Side-chain recognition between a minibinder and an ASCH domain-containing protein

The target is an ASCH domain-containing protein from Eubacteriales, and the sequence shown may be a single domain of it. The binder has 64 residues.

Target sequence: MAKYCLARTSDKWFDFIKKNGYMDLANLWKPYPQSFKTISKDGKMFLYSTEKEAFIAVASFNGNTSIKTVDEAWKYYRQRNGQHNINLFIQLINGESKVKNHFNYKDKICCIEIENIKEFKEPYKYYYKNIQMFKSLEGDEYKDLLKVLKEKEAELTASE

Starting binder sequence: MEVILQHLDTGKEYIAKQIERKKIDGKWVLIYELVNDPDNDEAVILDEKTGLPFVKEDGFKRVQ

The predicted pose of the binder on its target:
């Protein structure tokens, strides 16, 4: 398993998490009950905004991942799922799935629990056109990118 | 439960596991995850009868 990945994130999800004070712990879910295996426990996720075409934040994967129904995910994570209520959560899931408007409260999603989300001081522009939500950053082709992202993460902790 | 999916552009074959069966727009679909490519985390959605992509974004077909 990798130590670092890119994670595609919608601004709607991220802005809600930030505005409502859930940066300490959030559910970064994906549609469909596919198991999450991209990074190990305590691995770093660099959150990538598709709307901004940029990395916007870093978070840690705490090792907690599960397959839950939408209803179970709502009961467990509540607003930490990135929306005000279950109906808006269902709408957000449907907006991000390949097949629109077919998720309801009984359908399964993958839950990926992330901690200590820290927004970068400035977005870092990077072109990522893949449809994959998660991409491990372990190859030599990512060496320079990963160096920049680690420096941006270090800036956040050094200024505290 | 495991099947072989073939990438439509390259012809390469991948082992996949069925993770869900559901009805969408009156058609039954089978939803797969690739078991031998941990970086491919997108679910592959195929028409149950034909084994062909249900959405254009899926670049695989079932060969068995």

The site comprises target loops around Y32–T38 and K98–D107, together with I131–S136, which runs from a loop into a strand. It mixes aromatic and aliphatic side chains with lysines and accessible backbone groups. The starting binder meets it with a face of its sheet and several loops, including residues 39–43.

All structures and binding outcomes here are computational estimates, and none has been measured. Each variant is made from, and compared with, the best design so far, called the parent.

1. The P38N+N40L+D41I variant is predicted to bind the target far more tightly than the parent. Binder P38 only grazes target T38, whereas the asparagine forms backbone hydrogen bonds with it and rests against target K37. Binder N40 offers just a backbone hydrogen bond to target Q34; leucine lies against target Q34, M133 and F134 and pairs its backbone with the latter two. Binder D41 gives up its hydrogen bonds to those two and a salt bridge to target K30, while isoleucine reaches target I131 and Q132. Nonpolar burial combined with backbone pairing plausibly explains the gain, though no mutation is isolated. This variant becomes the parent.

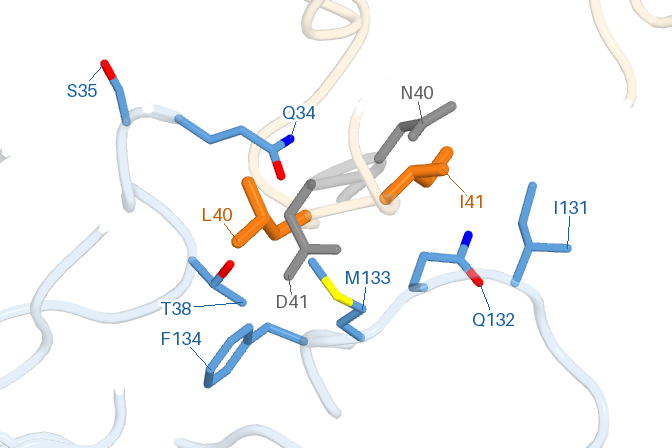
Binder mutations D41I and N40L near target Q34 and I131–F134, with old side chains gray, new ones orange and target residues blue. Throughout, dashed lines are the polar contacts of just the one model drawn; some don't hold up in repeat predictions, and the text doesn't count them.

2. For E20A+E33Q, predicted affinity improves over the parent. Binder E20 touches target P33 but sits near the like charge of target D107; alanine removes that pairing and keeps a faint contact with the proline. Glutamine at binder position 33 preserves the hydrogen bond to the backbone of target S35 and adds packing there. Binder K22 gains a hydrogen bond to the backbone of target H102, while binder A43 loses one to target Q34. Relief of charge repulsion may contribute, and both mutations are carried forward.

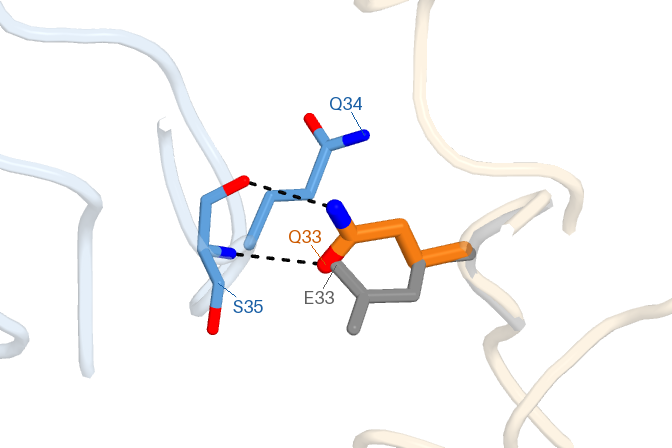
Binder mutation E33Q beside target Q34 and S35.

3. With I19V+A20V+A43Q in place, the binder is predicted to fall far below the parent, and no reliable bound arrangement emerges. In the parent, binder I19 covers target P33 and Q34, and binder A43 fits against target Y32 and Q34. Valine may leave a gap at position 19, and glutamine may crowd position 43. The parent stays.

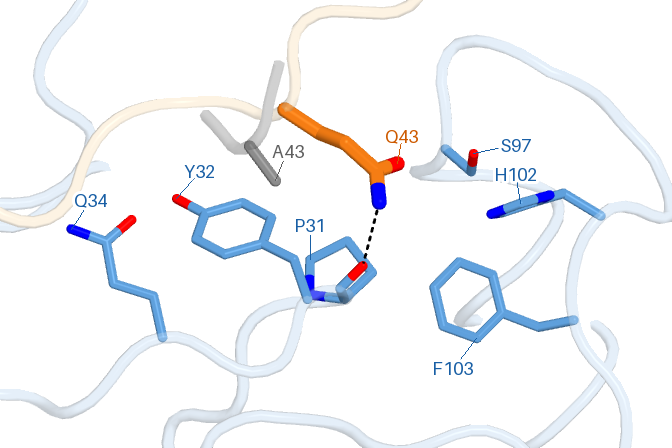
Binder mutation A43Q near target Y32, Q34 and H102.

4. The modelled complex with K22P+Q33H+F54S is far weaker than the parent's, and its geometry is uncertain. Proline cannot form the salt bridge from binder K22 to target D107 and tends to disrupt strands. Serine removes the ring that binder F54 lays on target V99, and histidine may miss the backbone of target S35. The parent is kept.

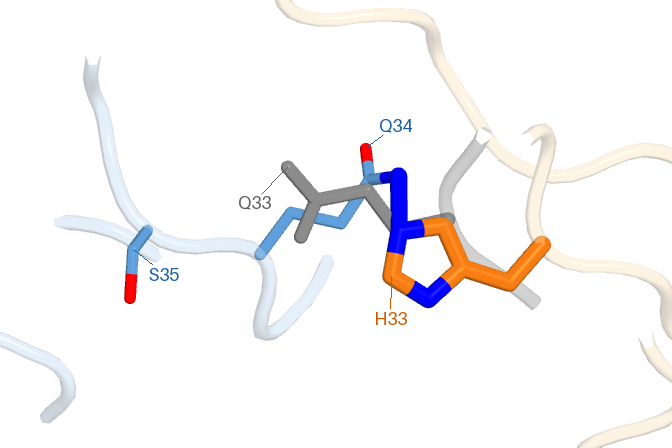
Binder mutation Q33H beside target Q34 and S35.

5. For A20L+Q33T+L40Y, computed affinity drops far below the parent's. Binder Y40 retains the backbone pairing with target M133 and F134 and extends to target K30, S35 and F36. However, binder T33 trades the hydrogen bond to target S35 for one to Q34, and binder L20 merely brushes target Y32. Binder N38 and A43 lose packing against target K37 and Q34, respectively. The larger ring may unsettle its neighbours despite touching more of the target. The parent stands.

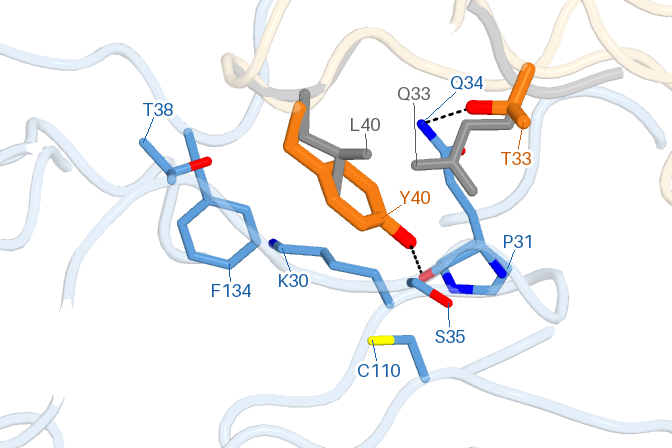
Binder mutations L40Y and Q33T near target K30, Q34, S35 and F134.

6. Carrying D25L+I45F, the binder is expected to underperform the parent by a wide margin, and it cannot be placed with confidence. Leucine cannot make the hydrogen bond from binder D25 to target H102. Binder I45 nestles against target Y32 and K98, where a rigid phenyl ring may not fit. Neither mutation is kept.

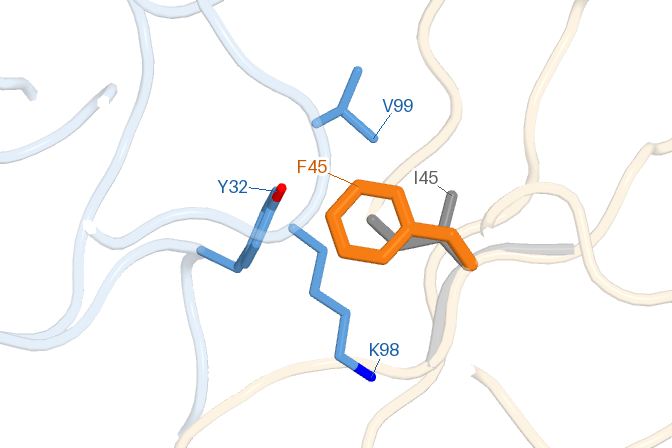
Binder mutation I45F, laid onto the parent's pose, near target Y32, K98 and V99.

7. The I19V+I24M+I31V variant is predicted to bind far less tightly than the parent, with no dependable docking. In the parent, binder I19 meets target P33 and Q34, I24 meets target V99 and H102, and I31 meets target Y32. All the replacements are hydrophobic, which suggests that shape matters on this face: valine is shorter, and methionine is unbranched and flexible. The parent remains.

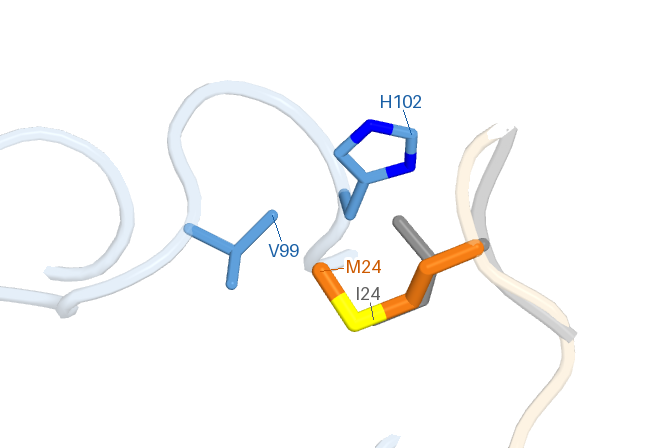
Binder mutation I24M, laid onto the parent's pose, beside target V99 and H102.

8. For K17Y+D25T, predicted affinity is greatly diminished relative to the parent, and the binding mode is unresolved. Binder K17 only skims target S35, and binder D25 hydrogen-bonds to target H102. These modest contacts do not explain so large a loss. The variant is set aside.

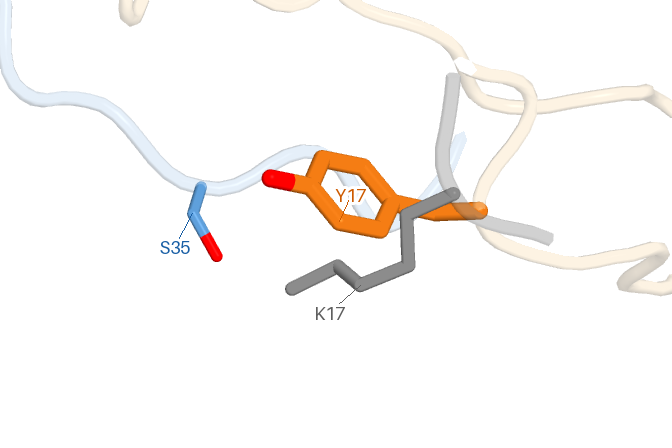
Binder mutation K17Y, laid onto the parent's pose, beside target S35.

9. With I41L+I45A, the binder trails the parent badly in the prediction and has no settled position. Leucine shifts the branch point of binder I41, which lies against target I131 and Q132. Alanine removes most of the side chain that binder I45 presents to target Y32 and K98. Either could loosen the fit, and the parent is retained.

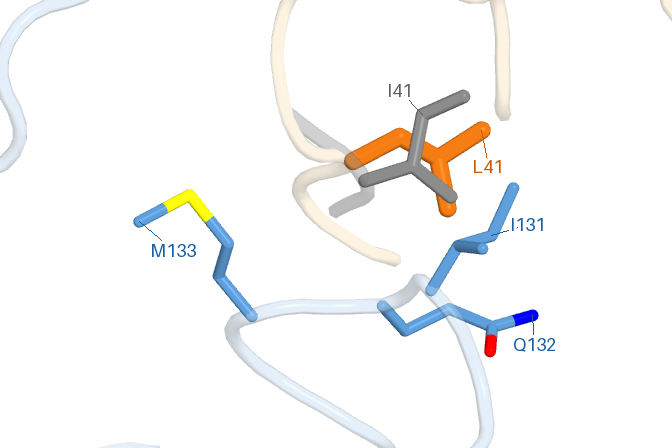
Binder mutation I41L beside target I131, Q132 and M133.

10. The complex with Q33L+E42P+F54L is computed to be far less stable than the parent's, and its structure is in doubt. Leucine at binder position 33 cannot hydrogen-bond to the backbone of target S35. Proline constrains the loop and removes the salt bridge that binder E42 makes with target K98 in this parent. Binder L54 may also cover target V99 less well. None is adopted.

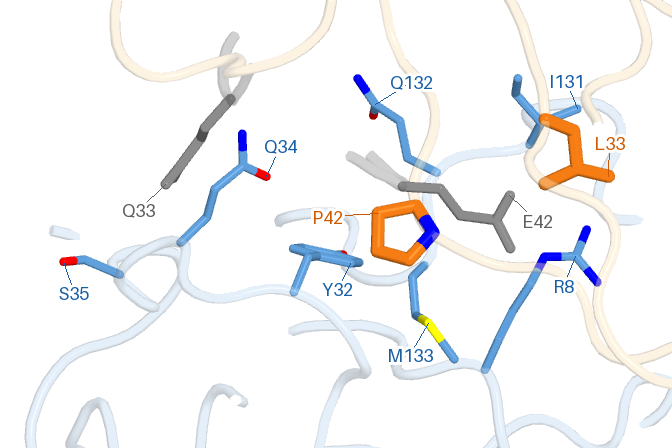
Binder mutations E42P and Q33L near target Y32, Q34, S35 and M133.

11. For N38Y+E42Q, modelled affinity falls steeply from the parent's, without a trustworthy bound structure. Tyrosine could in principle keep the backbone bonds from binder N38 to target T38, but its bulk may displace the loop. Glutamine keeps the size of binder E42 but lacks the charge that attracts target K98. The parent is unchanged.

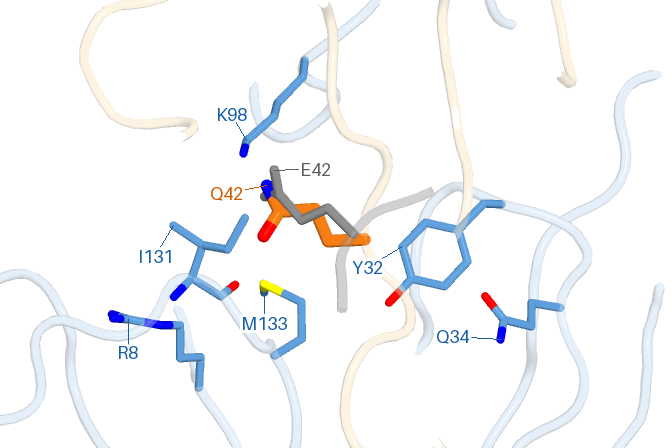
Binder mutation E42Q near target R8, K98 and M133.

12. With D25N+N36D+G59N in place, the binder is predicted to outbind the parent. Binder position 25 loses its hydrogen bond to target H102, and none of the new residues makes a lasting target contact. Binder K17 gains a hydrogen bond to target S35, while binder I41 loses its backbone bond to target Q34 and binder I45 leaves target K98. The contacts do not clearly explain the gain, which may arise from loop conformation. The bond from D25 appears dispensable, so its loss alone is unlikely to explain variants 6 and 8. This variant becomes the parent.

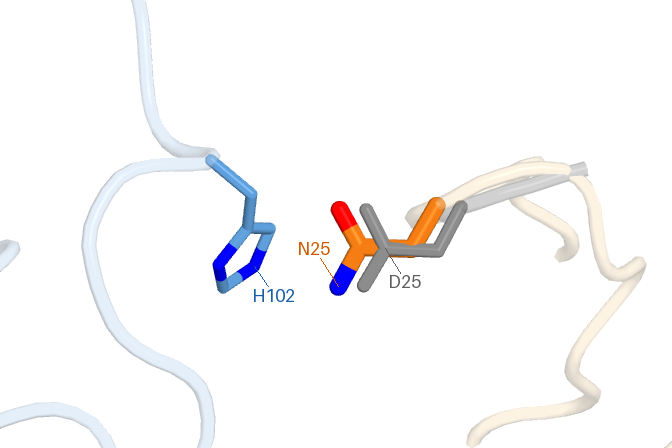
Binder mutation D25N beside target H102.

13. The N38D+L40N+A43K variant is expected to bind far more weakly than the parent, and no convincing complex forms. Restoring asparagine at binder position 40 removes the leucine that lies against target M133 and F134. Lysine at binder position 43 brings bulk near target Y32 and like charge near target K98, while aspartate adds charge to the binder loop beside target T38. The parent stays.

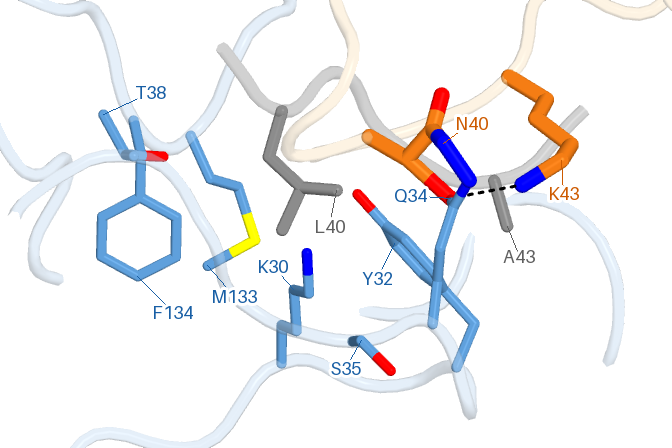
Binder mutations L40N and A43K near target Y32, Q34, M133 and F134.

14. For I19K+L40V+F54S, predicted affinity is far below the parent's, and the placement is unreliable. Each mutation alters a nonpolar contact: binder K19 brings charge to target P33, binder V40 has less reach toward target M133 and F134, and binder S54 offers little to target V99. Lost hydrophobic packing is a likely cause, and the variant is dropped.

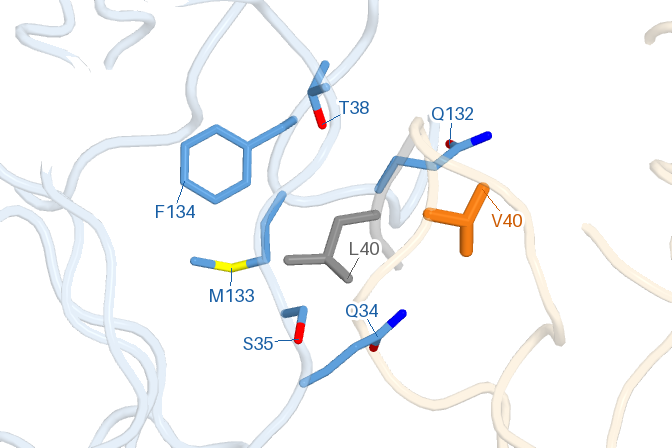
Binder mutation L40V near target Q34, M133 and F134.

15. Bearing I31F+Q33K+N38D, the binder is computed to do far worse than the parent, with its orientation left uncertain. Phenylalanine may crowd target Y32, which binder I31 contacts. Lysine replaces the neutral amide that binder Q33 directs at target S35. N38D recurs from variant 13, again with other mutations, so its own effect is unknown. The parent is kept.

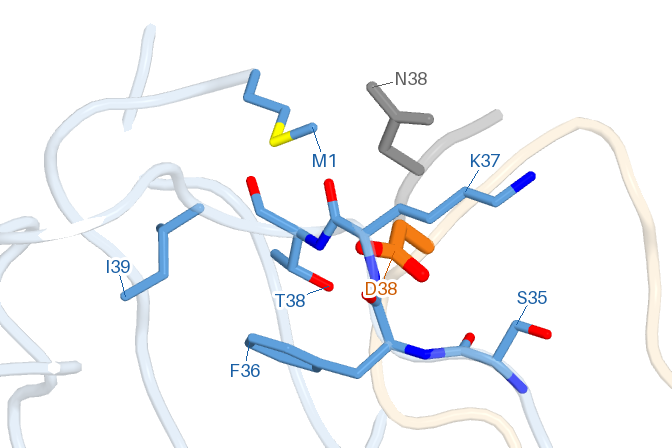
Binder mutation N38D, laid onto the parent's pose, near target K37 and T38.

16. The L40Y+A43E variant is predicted to bind far less tightly than the parent and yields no credible complex. Tyrosine again enlarges the binder residue facing target M133 and F134. Glutamate at binder position 43 might be thought to suit target K98, yet variants with a neutral, positive or negative replacement there all fare poorly. Limited room beside target Y32 and Q34 would fit that pattern. The parent stands.

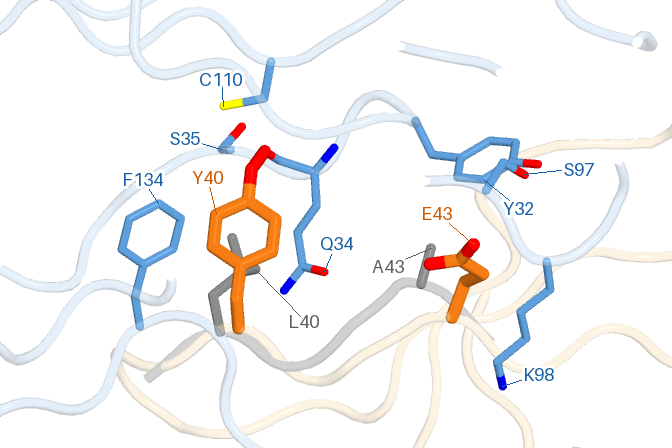
Binder mutations L40Y and A43E near target Y32, Q34, K98 and F134.

17. For L40P+F54L, computed affinity declines sharply from the parent's, and the bound geometry is ill defined. Proline has no backbone NH, so it probably disrupts the pairing of binder residue 40 with target M133 and F134. Binder F54 also loses its ring beside target V99. Neither mutation is retained.

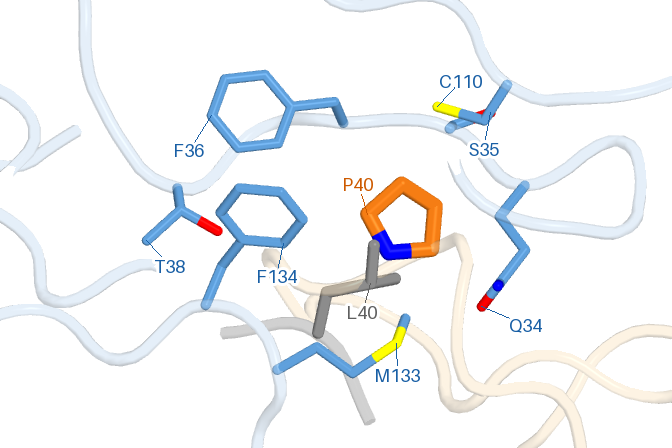
Binder mutation L40P, laid onto the parent's pose, near target Q34, M133 and F134.

18. With L40P+E57D, the binder is predicted to underperform the parent greatly, again without a well-supported pose. Binder E57 has only a glancing contact with target K98, and aspartate preserves its charge. The proline facing target M133 and F134, shared with variant 17, is therefore the likelier cause. The parent remains.

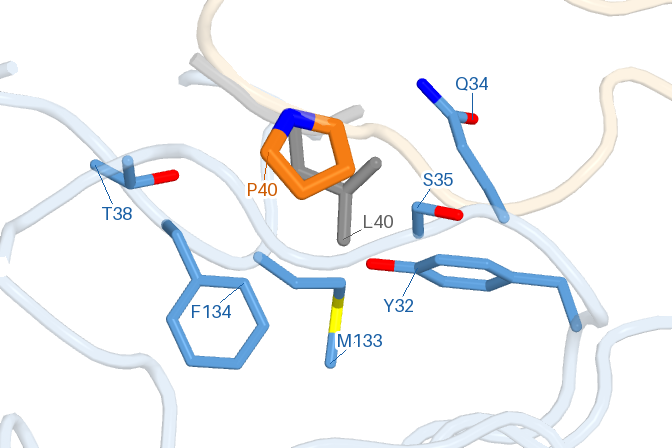
Binder mutation L40P near target Q34, T38, M133 and F134.

19. The modelled complex with K22D+D39E is far weaker than the parent's and cannot be defined reliably. Reversing the charge of binder K22 replaces a salt bridge to target D107 with probable repulsion. Glutamate retains the charge of binder D39, but its extra length may misalign the salt bridge to target K135 and the hydrogen bond to the backbone of target S136. The parent is kept.

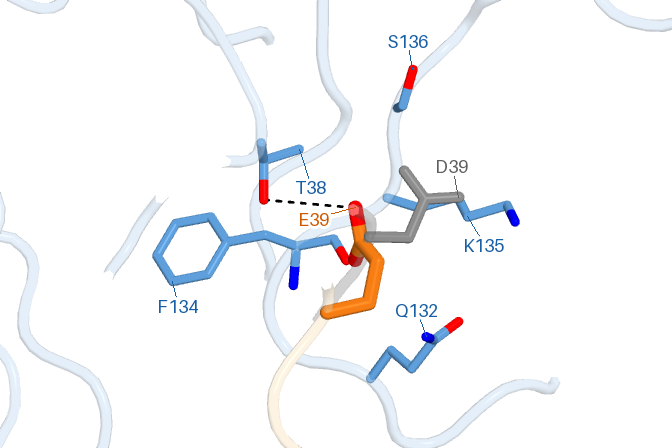
Binder mutation D39E near target Q132, K135 and S136.

The best design overall is variant 12, which carries E20A+D25N+E33Q+N36D+P38N+N40L+D41I+G59N relative to the start. It is predicted to bind far more tightly than the starting binder, through a confidently modelled interface.

Final binder sequence: MEVILQHLDTGKEYIAKQIARKKINGKWVLIYQLVDDNDLIEAVILDEKTGLPFVKEDNFKRVQ

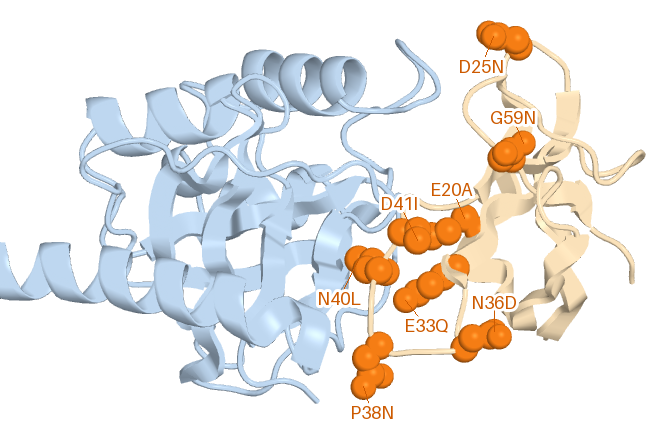
The final complex, with the target pale blue, the binder pale orange and side chains that differ from the start as orange spheres.

Because every variant combines mutations, preferences at individual positions are inferences. The predictions favor a binder loop at positions 38–43 that joins backbone hydrogen bonding with fitted side chains. N38 pairs with target T38, L40 with target M133 and F134, and I41 lies against target I131 and Q132. E42 contacts target K98 and M133, and a small A43 sits beside target Y32 and Q34.

On the binder's sheet, they favor isoleucines at 19, 24, 31 and 45, covering target Y32, P33, Q34, V99 and H102, with the ring of loop residue F54 also against target V99. Position 20 suits a small neutral residue, and position 33 a glutamine that reaches the backbone of target S35. Binder K22, D39 and D58 supply complementary charges to target D107, K135 and K98, respectively.

The predictions argue against proline at binder positions 22, 40 and 42, long side chains at 43, acidic residues near target D107, and resizing the hydrophobic contacts. For this target, they favor close fit and backbone pairing over added bulk.